# Side-chain swaps in a nanobody against UPF0235 protein Poly24_46580

The target is Poly24_46580, a UPF0235 family protein from Pirellulaceae.

Target sequence: MIETTPRENQLIFAIHVSAGSRRNEVGGQHDGALRVAVTQAPEKGKANAAIIKLLAKTLGISKSQLEIISGDTHRRKTIAASQIDPHEIDQQLQTLSTKG

The binder is a nanobody (VHH) of 125 residues, with this starting sequence: QVQLVESGGGLVQAGGSLRLSCAASGFTISDYRMAWFRRAPGKEREFVAAIKGYNGWTFYADSVKGRFTISRDHAKNTVSLQMNSLRPEDTAVYYCAAGSFGAIRSSVAEYYKYWGQGTRVTVSA

Predicted complex (target, then binder):
């Protein structure tokens, strides 16, 4: 469901972002990407910081374990989760994909 | 001062159920990865179950999936392990453990900093 690329202690996955939403939300999928909504405006930097904060809270990991590695200005962003168990995070992502 | 205190162990017949409890003090359990490990006679500690994050993500050893349920109560700051369909091979001392936020994986005992004293579970045939 969510397209992921596992590496040693790392997982790469895509998200599909809605900025300026009524509420912060993580769940569902769009074309293999995890849907993420944030209330912050799409202005450079504000939405990205909010996305990282929301993902970290949702996944139960630290913000420092997440990075946007491509798509800084696009709705579809590529996320690297590092210093994590790729099996645990993949399981969490697949569960989240079914919420929407 | 961080403390973890297990309770609820005992003797039970195969097929029966027990509920273990772990009372945490000195920290808020939602800020940690909480887990149960067990040690059977003559064996190394093995991972049983973990719960982490605000959303309560759970992870289980294959040997206990479908039979055991980890849960937590934020108001009481406790973690529980409901053990159903118990088998003699579940006989062990069960330990509650807490690992720091951001630990790499749930199943590796070395990532857990705080440990309880253990509670003994004996499952008779």
């Amino acid at each position: 469901m969510i397209e992921t690329t596992p590496r040693e202690n790392q997982l790469i996955f895509a998200i599909h972002v809605s900025a300026g939403s009524r509420r912060n939300e993580v769940g569902g999928q769009h074309d293999g990407a995890l849907r993420v909504a944030v209330t912050q405006a799409p202005e450079k930097g504000k939405a990205n910081a909010a996305i990282i904060k929301l993902l970290a809270k949702t996944l139960g990991i630290s913000k420092s374990q997440l990075e946007i590695i491509s798509g800084d200005t696009h709705r579809r962003k590529t996320i690297a989760a590092s210093q994590i168990d790729p099996h645990e995070i993949d399981q969490q992502l697949q569960t989240l994909s079914t919420k929407g | 001062q961080v403390q973890l205190v297990e309770s609820g162990g005992g003797l039970v017949q195969a097929g029966g159920s027990l509920r273990l409890s772990c009372a945490a003090s000195g920290f808020t359990i939602s800020d940690y990865r909480m887990a149960w490990f067990r040690r059977a006679p003559g064996k190394e500690r093995e991972f049983v179950a973990a719960i982490k994050g605000y959303n309560g993500w759970t992870f289980y050893a294959d040997s206990v999936k479908g039979r055991f349920t980890i849960s937590r109560d934020h108001a009481k700051n406790t973690v529980s392990l409901q053990m159903n369909s118990l088998r003699p091979e579940d006989t062990a001392v069960y330990y509650c453990a807490a690992g720091s936020f951001g630990a790499i994986r749930s199943s590796v005992a070395e990532y857990y900093k705080y440990w309880g004293q253990g509670t003994r579970v004996t499952v008779s045939a």

The site on the target has two main stretches, both part helix and part loop. One runs from K57 to Q65 and the other from Q83 to L96, with N9 nearby. Numbering is sequential along each chain and follows no antibody scheme.

Every binding outcome here is computed from a structure that is itself predicted, and nothing is measured. Each round makes one or two swaps in the best design so far, called the baseline.

## Round 1: N55->Y

With N55->Y in CDR2, predicted affinity is higher than that of the starting design. The asparagine hydrogen-bonds to the backbone of target T58, whereas the tyrosine rests against that residue. A broad ring seems to be worth more here than a small polar contact. Y55 enters the baseline.

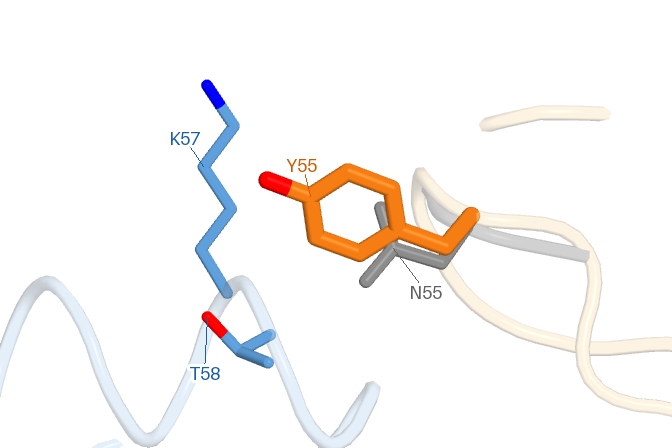
N55->Y beside target K57 and T58, with the old side chain in gray, the new one in orange and target residues in blue. These views use one predicted model apiece and draw its polar contacts as dashes; a bond that most other predictions lack is treated as absent in the text.

## Round 2: F59->K and R105->N

Carrying F59->K in CDR2 and R105->N in CDR3, the binder is severely impaired in predicted binding. In the baseline, F59 lies against target E88, Q91 and Q92, while R105 hydrogen-bonds to target N9 and leans on target D85. The variant cannot be placed reliably on the target, so its contacts cannot separate the two effects. Neither swap is kept.

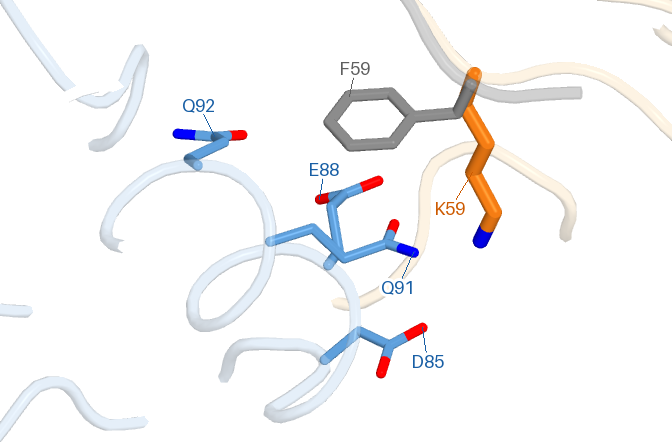
F59->K with target D85, E88, Q91 and Q92.

## Round 3: R105->N

Put simply, R105->N alone is predicted to leave the binder sticking about as tightly as before. The asparagine gives up the bond to target N9, but stays against target D85 and hydrogen-bonds to it. Arginine thus looks dispensable, which points to F59->K as the likelier cause of the drop in round 2. The baseline retains R105.

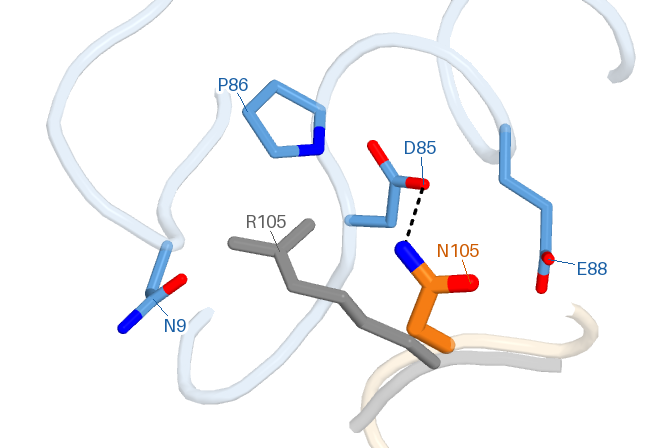
R105->N with target N9, D85, P86 and E88.

## Round 4: K52->Q and G102->E

Computed binding places the pair K52->Q (CDR2) and G102->E (CDR3) far below the baseline. Before the swaps, K52 forms a salt bridge with target E88 and a hydrogen bond with target Q92, and G102 only grazes target S62 and Q65. No dependable pose emerges afterward. Either swap could be responsible, and both are dropped.

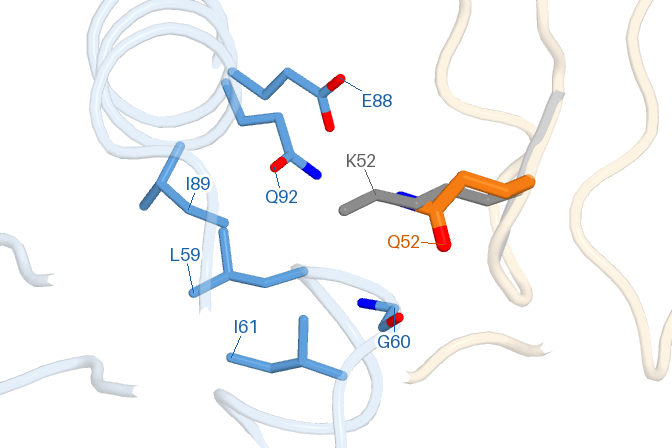
K52->Q among target residues including G60, E88 and Q92.

## Round 5: K52->T

The K52->T variant's predicted affinity is much lower than the baseline's. Lysine reaches target E88 and Q92, but with threonine the model finds no convincing way to seat the binder. A short, branched side chain probably cannot fill the space between this part of CDR2 and the target. K52 stays.

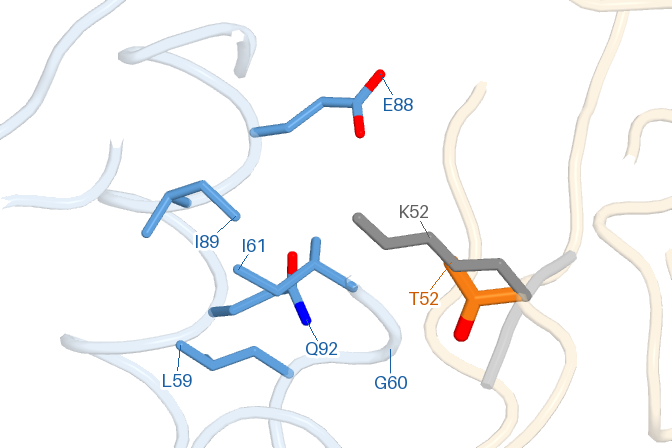
K52->T, laid onto the earlier design's pose, near target G60, E88 and Q92.

## Round 6: K52->W

With K52->W, the binder is impaired in modelled binding relative to the baseline. Tryptophan trades the links to target E88 and Q92 for a hydrogen bond to the backbone of target L59 and contact with target G60. Binder F59 also loses target Q92 and meets target H87, suggesting that the bulky ring disturbs nearby packing. The swap is set aside.

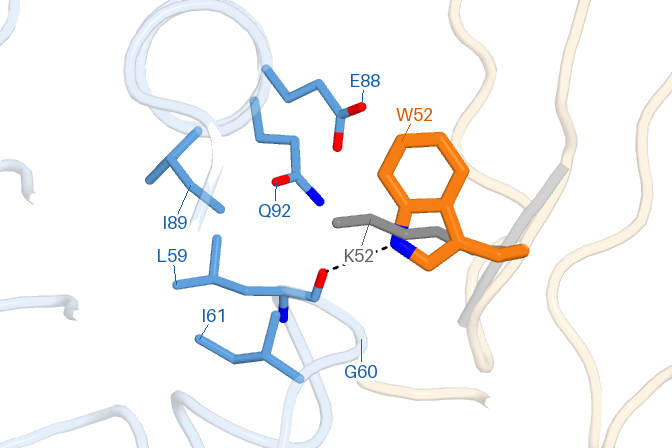
K52->W with target L59, G60, E88 and Q92.

## Round 7: Y55->F

Y55->F is expected to make the binder hold on much as before. Both rings sit against target T58, so the tyrosine hydroxyl appears to add little. With no gain from the swap, Y55 remains.

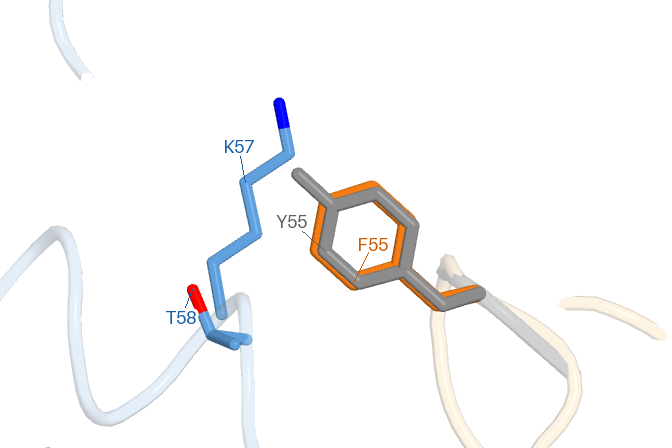
Y55->F beside target K57 and T58.

## Round 8: F59->N and I104->S

Prediction puts F59->N with I104->S far below the baseline. F59 normally covers target E88, Q91 and Q92, while I104 in CDR3 touches target Q83 and pairs backbone to backbone with target D85. The variant's position on the target is uncertain. Replacing two hydrophobic side chains with small polar ones plausibly removes needed packing, though their shares of the loss are unknown. The baseline stands.

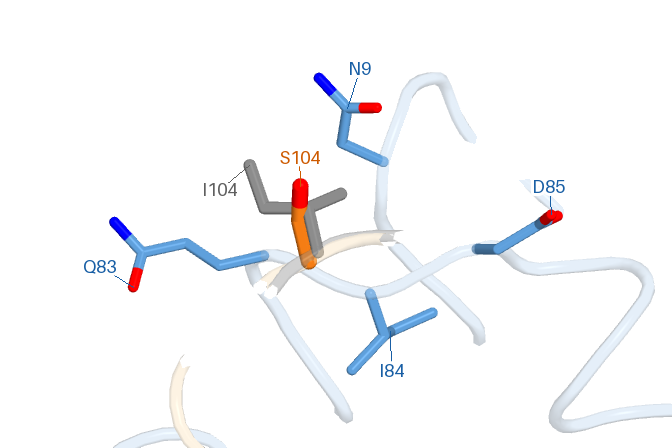
I104->S with target N9, Q83, I84 and D85.

## Round 9: R33->M

For R33->M in CDR1, computed affinity is lower than the baseline's. Arginine only brushes target E88 in this baseline, and methionine finds no lasting contact. Binder K52 also loses its hydrogen bond to target Q92. The positive charge may help near the acidic target residue even without close contact, so this loose-looking position still matters. R33 is retained.

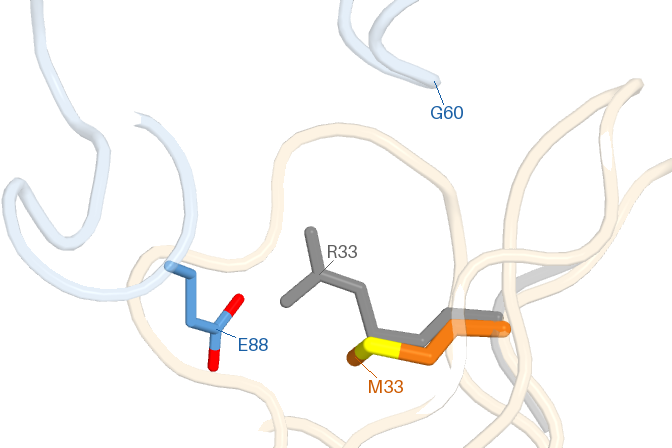
R33->M with target G60 and E88.

## Round 10: Y55->A

Carrying Y55->A, the binder is weaker in predicted binding. Alanine scarcely reaches target T58, where tyrosine lies snugly. Since phenylalanine is tolerated, the ring is probably the useful part of this side chain. The baseline keeps Y55.

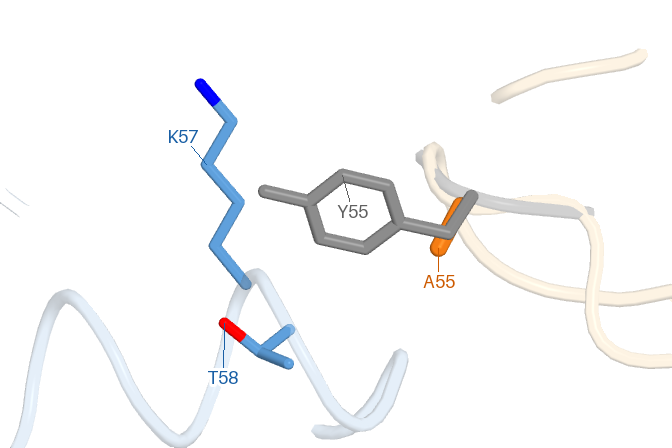
Y55->A beside target K57 and T58.

## Round 11: I104->L and R105->S

Together, I104->L and R105->S are predicted to make the binder stick more tightly. Leucine preserves the backbone hydrogen bond with target D85 and extends the packing from target Q83 to N9 and I84. Serine loses arginine's bond to target N9 and only skims target D85 and E88, while binder F101 comes away from target G60.

Leucine branches farther from the backbone than isoleucine and may fit this loop surface better, perhaps helped by a smaller neighbor. Neither swap is tested alone, so the credit belongs to the pair, and both join the baseline.

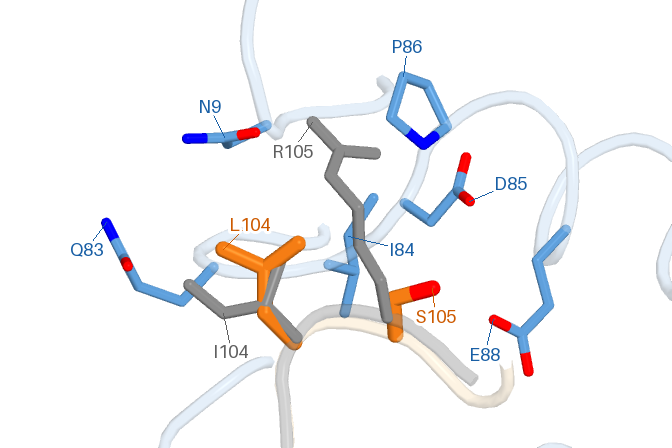
I104->L and R105->S with target N9, Q83, I84, D85 and E88.

## Round 12: K52->W

Applied to the updated baseline, K52->W falls below it in computed binding. The hydrogen bond to the backbone of target L59, which lysine now also makes, survives, but contact with target G60 replaces the links to target E88 and Q92. Binder F59 again shifts from target Q92 to H87, and binder G102 loses its backbone bond to target Q65. Crowding remains a reasonable explanation, and K52 stays.

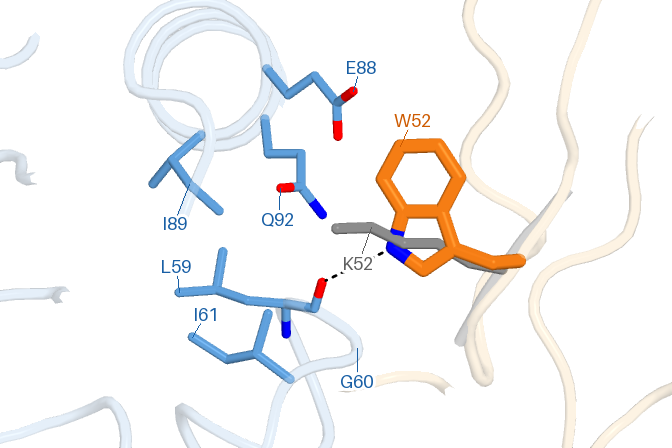
K52->W among target L59, G60, I61, E88, I89 and Q92.

## Round 13: S106->H

The S106->H variant, altered in CDR3, has lower predicted affinity than the baseline. Serine holds target E88 through both its backbone and its hydroxyl. Histidine keeps only a side-chain bond, although binder F101 regains target G60. A small residue likely lets the carboxylate approach the binder's backbone. The swap is not kept.

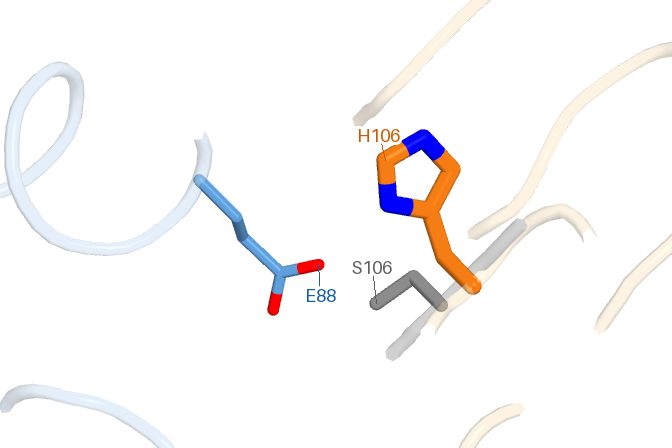
S106->H beside target E88.

## Round 14: A103->I

With A103->I in CDR3, the binder is improved in modelled binding. Both residues make only glancing contact with target Q65 and Q83, so direct contacts do not explain the gain. Elsewhere, binder F101 settles against target G60 and binder S105 against target D85. The branched side chain may steady the loop in a useful shape. I103 is carried forward.

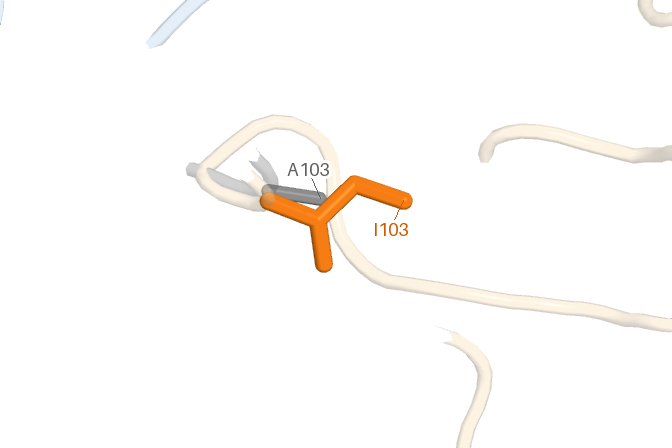
A103->I, with no target residue close enough to be drawn.

## Round 15: W57->A

Put simply, W57->A in CDR2 is predicted to loosen the binder's hold. Tryptophan spans both stretches of the site, hydrogen-bonding to the backbone of target T58 and covering target Q92, T95 and L96. Of these, alanine reaches only Q92.

New contacts form between binder Y54 and target K57, binder Y55 and target L96, and binder T58 and target Q91. Meanwhile, binder L104 loses target Q83 and binder S105 loses target D85. The rearrangement apparently cannot make up for the missing ring, and W57 stays.

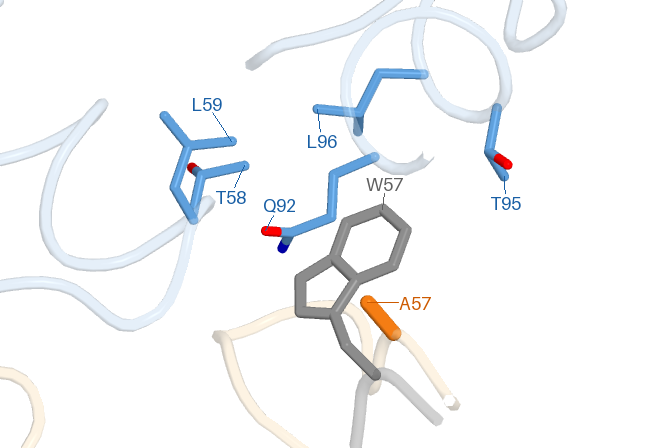
W57->A with target T58, L59, Q92, T95 and L96.

## Round 16: G53->K

Computed binding places G53->K in CDR2 far below the baseline. Glycine sits just within reach of target G60. Lysine gains no stable partner, and binder F101 loses its contact with that target residue. These small changes hardly account for so large a drop, though a long, charged side chain may be hard to accommodate here. G53 remains.

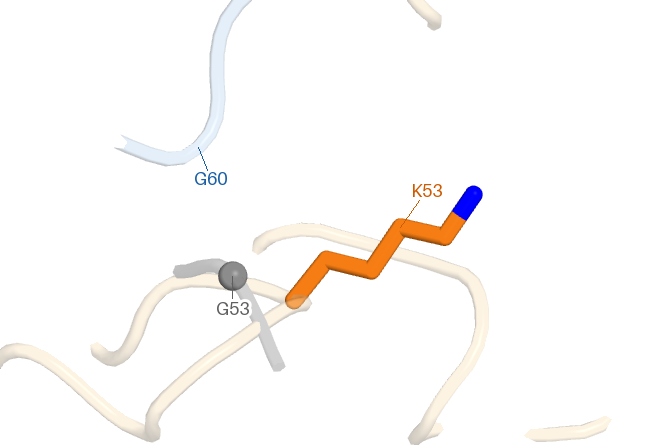
G53->K near target G60.

## Round 17: Y55->N

With Y55->N, which restores the starting residue, predicted affinity is much lower than the baseline's. Packing against target T58 reverts to a hydrogen bond with its backbone, and binder K52 loses its bond to the backbone of target L59. This supports the inference that position 55 benefits from a ring. Y55 is kept.

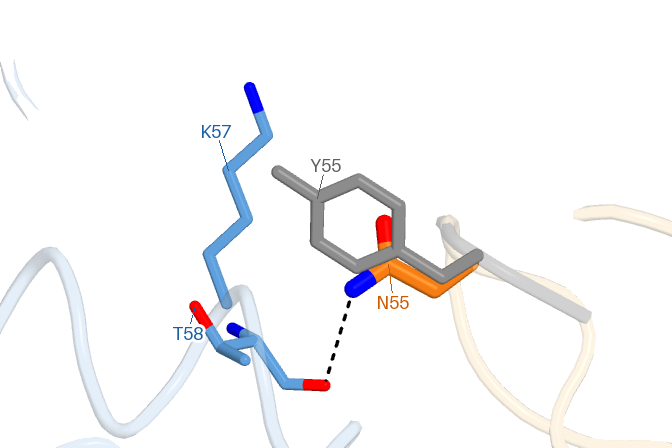
Y55->N beside target K57 and T58.

## Round 18: G53->A

Carrying G53->A, the binder is essentially unchanged in predicted binding. Alanine lacks glycine's faint contact with target G60 and has no consistent partner. Binder K52 picks up target G60 and binder Y55 picks up target K57, while binder L104 loses target Q83. The position seems to accept a methyl group far more readily than a lysine side chain. The baseline keeps glycine.

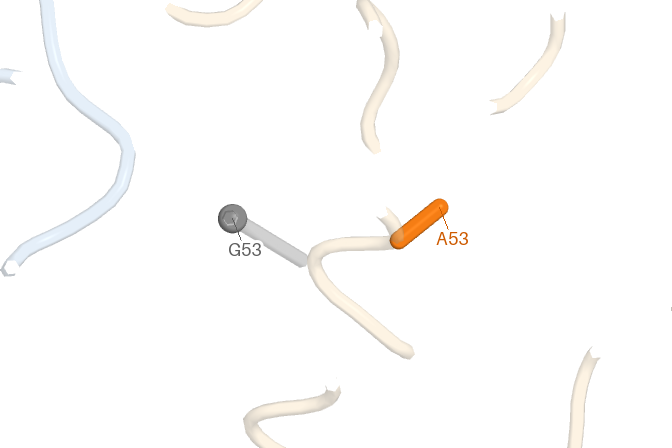
G53->A, with the old binder laid onto the new pose and no target residue close enough to be drawn.

## Round 19: K52->F

K52->F is expected to leave the binder sticking about as well as before. Phenylalanine gives up the salt bridge to target E88 and the hydrogen bonds to target L59 and Q92, and rests on target G60 instead. Binder S105 gains a hydrogen bond to target E88.

The salt bridge therefore appears replaceable. Fit may matter more than charge, with threonine too short, tryptophan too bulky, and lysine and phenylalanine both adequate. The baseline retains K52.

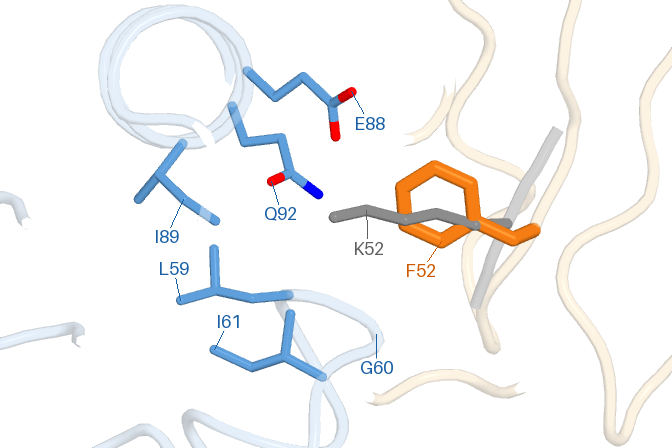
K52->F with target L59, G60, E88 and Q92.

## The resulting design

The best design overall is the baseline set in round 14, which carries N55->Y, A103->I, I104->L and R105->S. Its predicted binding is far better than that of the start, and its interface is modelled with confidence.

Final sequence: QVQLVESGGGLVQAGGSLRLSCAASGFTISDYRMAWFRRAPGKEREFVAAIKGYYGWTFYADSVKGRFTISRDHAKNTVSLQMNSLRPEDTAVYYCAAGSFGILSSSVAEYYKYWGQGTRVTVSA

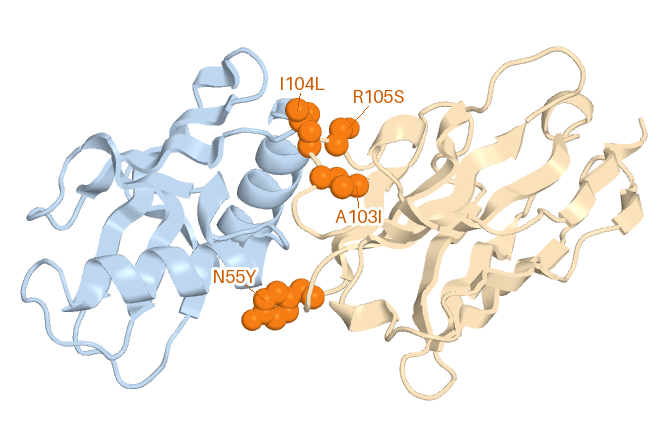
The whole final complex, with the target in pale blue, the binder in pale orange and the side chains that differ from the start as orange spheres.

## What this target wants from a binder

In CDR2, the predictions favor aromatic side chains against the target's helices: tyrosine or phenylalanine at 55 on target T58, and tryptophan at 57 across target Q92, T95 and L96. Phenylalanine at 59 probably matters too, although it is changed only in paired swaps. Binder position 52 does best with lysine or phenylalanine, and 53 with glycine or alanine.

In CDR3, they favor isoleucine at 103 and the pairing of leucine at 104 with serine at 105, beside the target's Q83 to D85 loop. Target E88 is well served by serine at binder position 106 and by arginine at 33 in CDR1.

The predictions argue against threonine or tryptophan at 52, lysine at 53, methionine at 33, histidine at 106, the combination of K52->Q and G102->E, and loss of the ring at 55 or 57.